Designing a minibinder for an IPExxxVDY family protein

The target is an IPExxxVDY family protein from Chlamydiota, and the sequence shown may be a single domain of it. The binding site spans a strand and the nearby helices and loops.

Target sequence: MDTIYTIVLFGEAERGEFRTAYLCQGLEDLDKYLGNPPYQSKGLYCAVQALLFKRRLIYFRVSEEGFSINDYLIGLKMLEQQTFIPNLDAIYMPGIGNQEVLDAVQPICKFYHSILLTNEADFYDYLYYK

Starting minibinder, 86 residues: MSVSELLRELREIDRELKALARRVKNRRPSDSLRELDEELYALSGRFNSAIIEIVRGGFEENRRLREAARDVIDAFLEVKDELARQ

Structure prediction before any mutation:
Amino acid sequence: MDTIYTIVLFGEAERGEFRTAYLCQGLEDLDKYLGNPPYQSKGLYCAVQALLFKRRLIYFRVSEEGFSINDYLIGLKMLEQQTFIPNLDAIYMPGIGNQEVLDAVQPICKFYHSILLTNEADFYDYLYYK
Amino acid sequence: MSVSELLRELREIDRELKALARRVKNRRPSDSLRELDEELYALSGRFNSAIIEIVRGGFEENRRLREAARDVIDAFLEVKDELARQ
């Protein structure tokens, strides 16, 4: 049986709705739902890599990576309350340094038994595991 | 927390994860999977706390901390894979 690792990624996008989660099963879903990566954002570039490494990806659109704090808090609350994703292996929030967001994500990681990833280096280390 | 304290913590987590992987691999059917799962996720919680302290301290680019974090990530995923084989 194949193990499918699931990543929730908070990032910017060209299209879609803010504060909305998108289940992406392939690169075509990223293009369809979210469009091209905005200038200087990391989210969709990393999302492409997650899908190329065969991860199940849930992409949550925030208005500004690392800085639109309320978007993150809303997304984390939605993640806490959702019931259709039974397993979550990593939460990736590129660029986040805000302590309130970091405090909010800890119990969610505990509940889902997931690893927190906050920077690109750790994200790629996670992906390159087998 | 200081860089050396964080480095020590990450290395300790790595060591405990590697020991846990061996316990999972050598598990007898009578041994509790739930207990092993709980140990795994307690260690992931310690890892996540260390990551937050690295960010809080501004140590994200410290090479030794990044290497130690990589080792922990690898060890964590190895335990998950071993548990999935049970």

Every structure here is predicted, and all statements about binding are inferred from those structures rather than measured. Each variant is made from the current lead, initially the starting design, and compared with it. Mutated positions always belong to the binder.

Problem: What does N to A at position 48, in helix 2, do?

Solution: Predicted affinity is far lower. Binder N48 hydrogen bonds to the backbone of target S114 and L116 and rests against I115 and L116. Alanine's methyl group cannot make those bonds, which may explain why no reliable binding pose emerges.

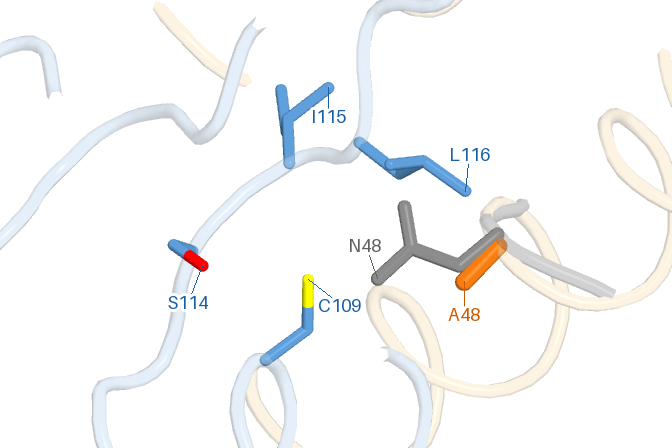
N to A at position 48, overlaid on the earlier pose, with the old side chain gray, the new one orange and target C109, S114, I115 and L116 blue. Each close-up shows one of several predicted models, with close polar atoms joined by dashes; the description keeps to bonds found in a majority of the models.

Problem: How does N to L at position 48 fare?

Solution: It is predicted to bind much more weakly, again without a dependable pose. Leucine is close to asparagine in size but lacks the amide, suggesting that bulk cannot replace hydrogen bonds to the target backbone.

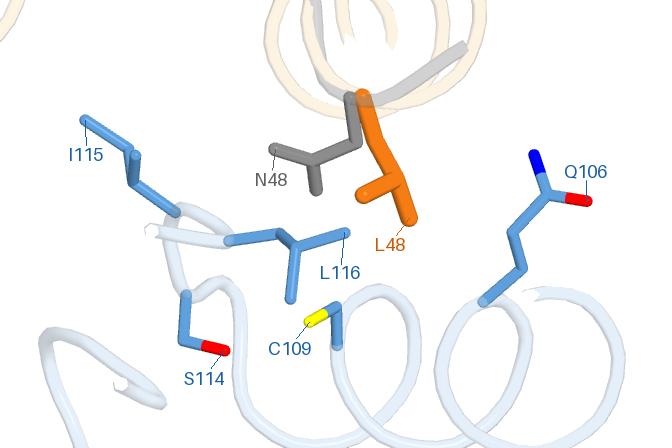
N to L at position 48, overlaid on the earlier pose beside target Q106, S114 and L116.

Problem: What follows from I to H at position 73, in helix 3?

Solution: The mutation is predicted to impair binding severely. Binder I73 lies against target D122 and Y126. A flat, polar ring may fit there poorly, although the variant's placement is too uncertain to tell.

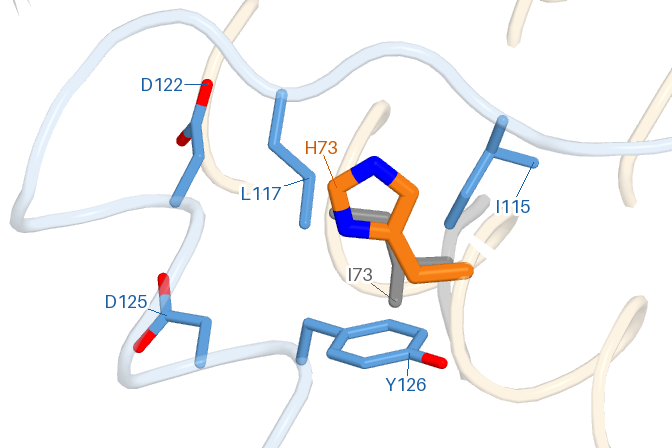
I to H at position 73, near target I115, D122 and Y126.

Problem: What about R to L at position 70 with L to P at position 77, both in helix 3?

Solution: Predicted affinity is much lower, with no convincing complex. In the current lead, R70 touches target D125, and L77 sits among target Y5, Y126 and Y129. Proline may distort the helix, but the mutations' effects cannot be separated.

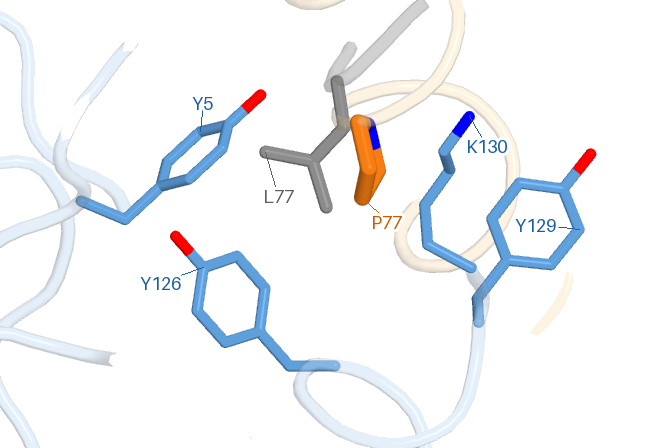
L to P at position 77, near target Y5, Y126 and Y129.

Problem: What does K to I at position 80, in helix 3, do?

Solution: This variant is predicted to bind far more weakly and cannot be placed reliably. Binder K80 forms a salt bridge with target D89, and losing that pairing to an uncharged side chain is a likely cause.

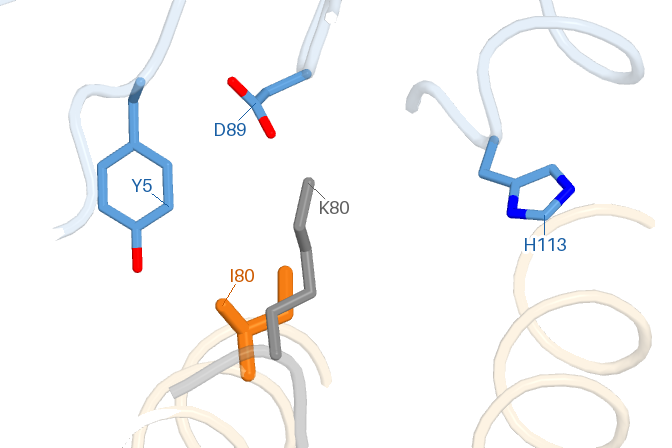
K to I at position 80, near target Y5, D89 and H113.

Problem: How does N to S at position 48 fare?

Solution: Predicted affinity is far lower, and the pose is uncertain. Serine can hydrogen bond, but is probably too short to reach the target backbone as asparagine does.

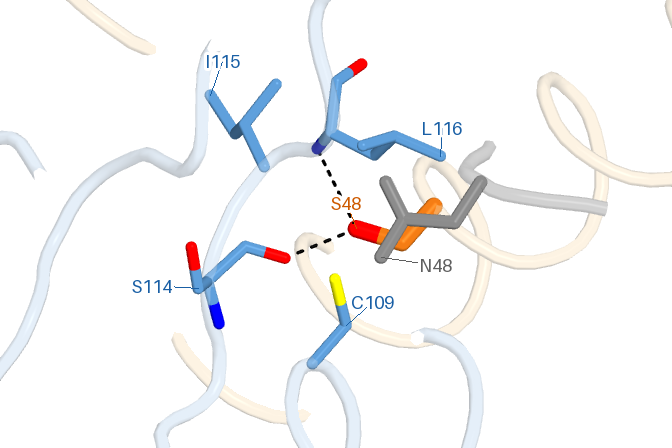
N to S at position 48, near target S114, I115 and L116.

Problem: What follows from F to N at position 47, in helix 2, with L to K at position 77?

Solution: Together they are predicted to impair binding greatly, leaving no trustworthy pose. Binder F47 meets target I115, while binder L77 meets the target's tyrosines. Both become polar, so lost hydrophobic packing at either could be responsible.

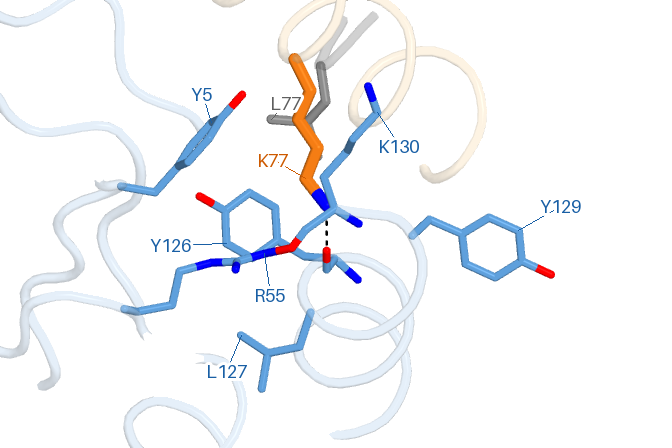
L to K at position 77, near target Y5, R55, Y126 and Y129.

Problem: What does R to F at position 70 do?

Solution: Predicted affinity is much lower, without a credible pose. Binder R70 lies against target D125, and an acidic neighbor plausibly suits positive arginine better than a nonpolar side chain.

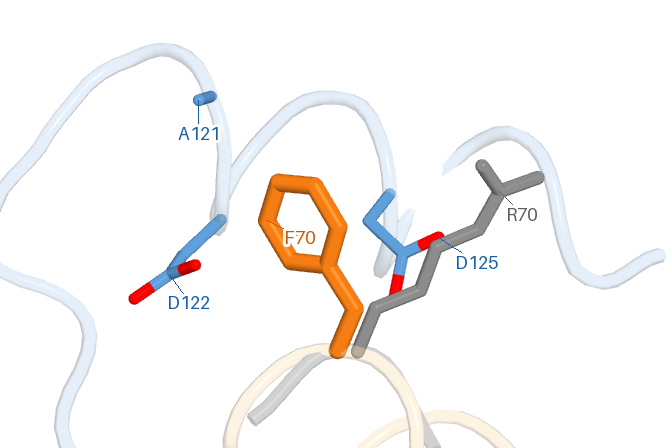
R to F at position 70, near target A121, D122 and D125.

Problem: What about L to Y at position 77?

Solution: The variant is predicted to bind much more weakly. Leucine nestles among target Y5, Y126 and Y129, where another large ring may not fit. With no reliable pose, crowding remains a guess.

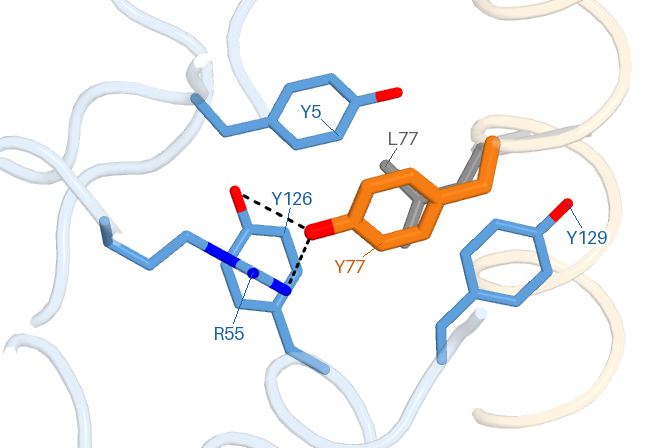
L to Y at position 77, near target Y5, Y126 and Y129.

Problem: How does A to R at position 69, in helix 3, fare?

Solution: Predicted affinity is far higher, and this becomes the current lead. Alanine only grazes target D122, whereas arginine lies against it and forms a salt bridge, probably the source of the gain. Elsewhere, binder I51 now touches target L116, binder F76 touches target S114, and binder K80 hydrogen bonds to the backbone of target H113.

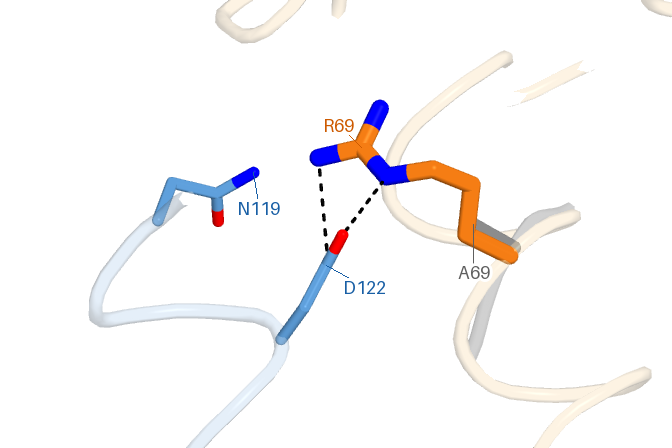
A to R at position 69, near target N119 and D122.

Problem: What does I to K at position 52, in helix 2, do?

Solution: It is predicted to improve binding and is carried forward with R69. Isoleucine contacts target L102, Q106 and L116. Lysine keeps the L102 contact and adds a salt bridge to target D103, so its carbon chain and charged tip seem to suit this mixed surface. Binder N48 and S49 also gain backbone hydrogen bonds with target Q106.

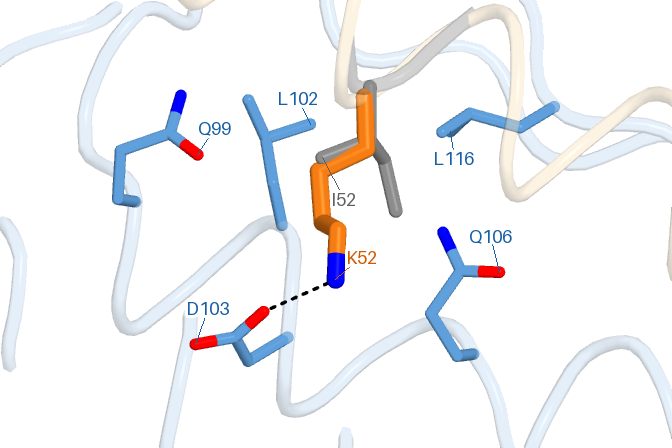
I to K at position 52, near target L102, D103 and Q106.

Problem: What follows from S to M at position 44 with I to V at position 51, both in helix 2?

Solution: The variant is predicted to bind more tightly, and both mutations join the current lead. Serine scarcely reaches target S114 and I115, while the longer methionine covers both and H113. Valine retains isoleucine's contact with target L116. Binder E60 gains a hydrogen bond to target N119, though some contacts disappear, including binder L77 with target Y5. Methionine's packing may help, but neither mutation is tested alone.

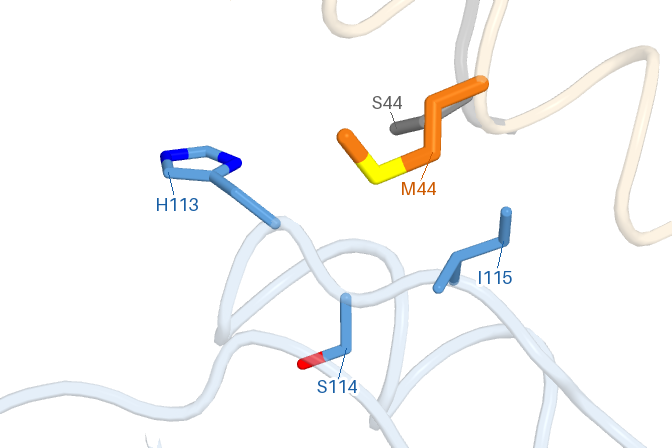
S to M at position 44, near target H113, S114 and I115.

Problem: How does N to S at position 48 fare in this current lead?

Solution: Predicted affinity is lower, so asparagine stays. Serine touches target Q106, C109 and L116, but the hydrogen bonds to the backbone of target S114 and L116 vanish. This supports the idea that the amide's reach matters.

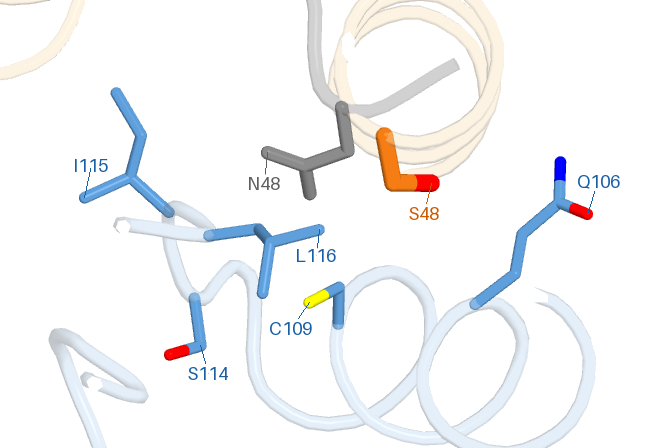
N to S at position 48, near target Q106, C109, S114 and L116.

Problem: What about G to T at position 45, in helix 2?

Solution: Predicted affinity is essentially unchanged, and glycine stays. Glycine only brushes target Q106, and threonine only brushes target Q106 and K110, so neither appears to contribute much.

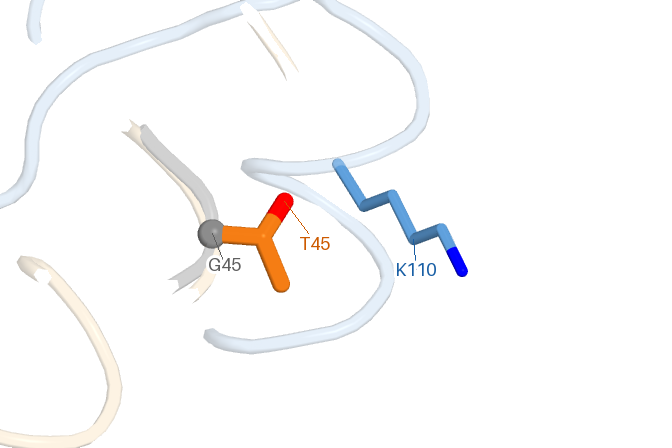
G to T at position 45, near target K110.

Problem: What do F to V at position 47 and R to H at position 69 do together?

Solution: They are predicted to impair binding sharply. The smaller valine still touches target I115, and histidine hydrogen bonds to target D122 but lacks arginine's salt bridge. Lost charge pairing fits the earlier result at position 69, although reduced bulk at 47 may also count.

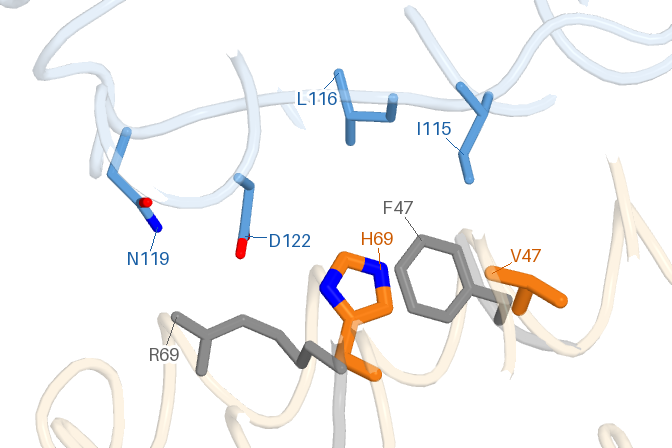
R to H at position 69 and F to V at position 47, near target I115 and D122.

Problem: What follows from F to N at position 47 with N to D at position 48?

Solution: Predicted affinity is much lower. Binder N47 hardly reaches target I115, and binder D48 touches target Q106 but loses the bonds to the target backbone. Aspartate lacks asparagine's hydrogen bond donor, which may matter, but either mutation could drive the loss.

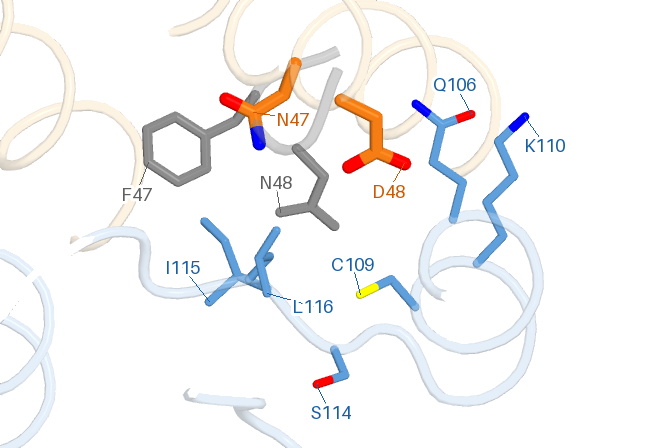
N to D at position 48 and F to N at position 47, near target Q106, S114, I115 and L116.

Problem: How does K to Y at position 52 with I to S at position 73 fare?

Solution: It is predicted to bind far more weakly, with no dependable pose. Tyrosine cannot keep lysine's salt bridge to target D103, and serine offers less surface than isoleucine to target D122, D125 and Y126. Their separate contributions are unknown.

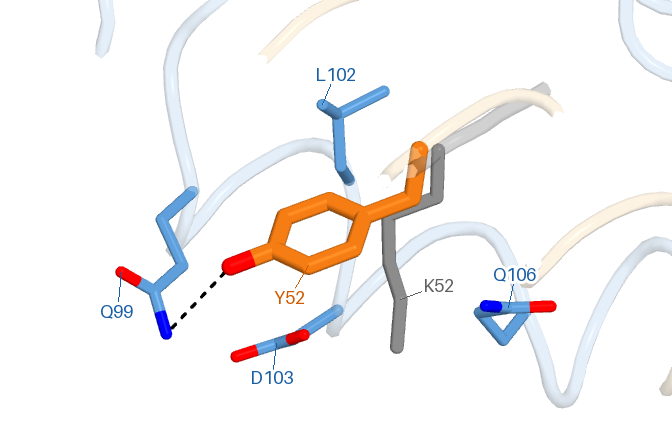
K to Y at position 52, near target L102, D103 and Q106.

The best design overall carries M44, V51, K52 and R69, and is predicted to bind far more tightly than the start.

Final sequence: MSVSELLRELREIDRELKALARRVKNRRPSDSLRELDEELYALMGRFNSAVKEIVRGGFEENRRLREARRDVIDAFLEVKDELARQ

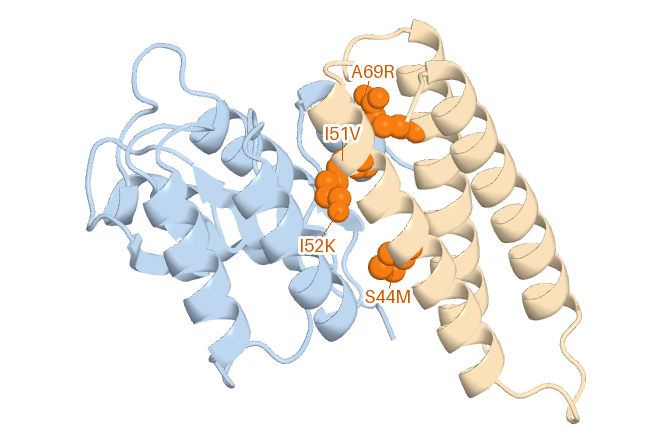
The final complex, with the target pale blue, the binder pale orange and side chains that differ from the start as orange spheres.

The predictions favor asparagine at binder position 48, bonded to the backbone of target S114 and L116. Around it, they favor hydrophobic side chains: binder M44, F47 and V51 along the target strand, and binder I73 and L77 against the target's tyrosines. They also favor positive charges facing the target's aspartates, with binder K52, R69 and K80 bridging to target D103, D122 and D89 respectively, and binder R70 beside target D125.

They disfavor replacing the amide at 48, removing those positive charges, or placing histidine at 73 or tyrosine at 77. Smaller or polar residues at 47, serine at 73, and proline or lysine at 77 also look unfavorable, though that evidence comes only from paired mutations.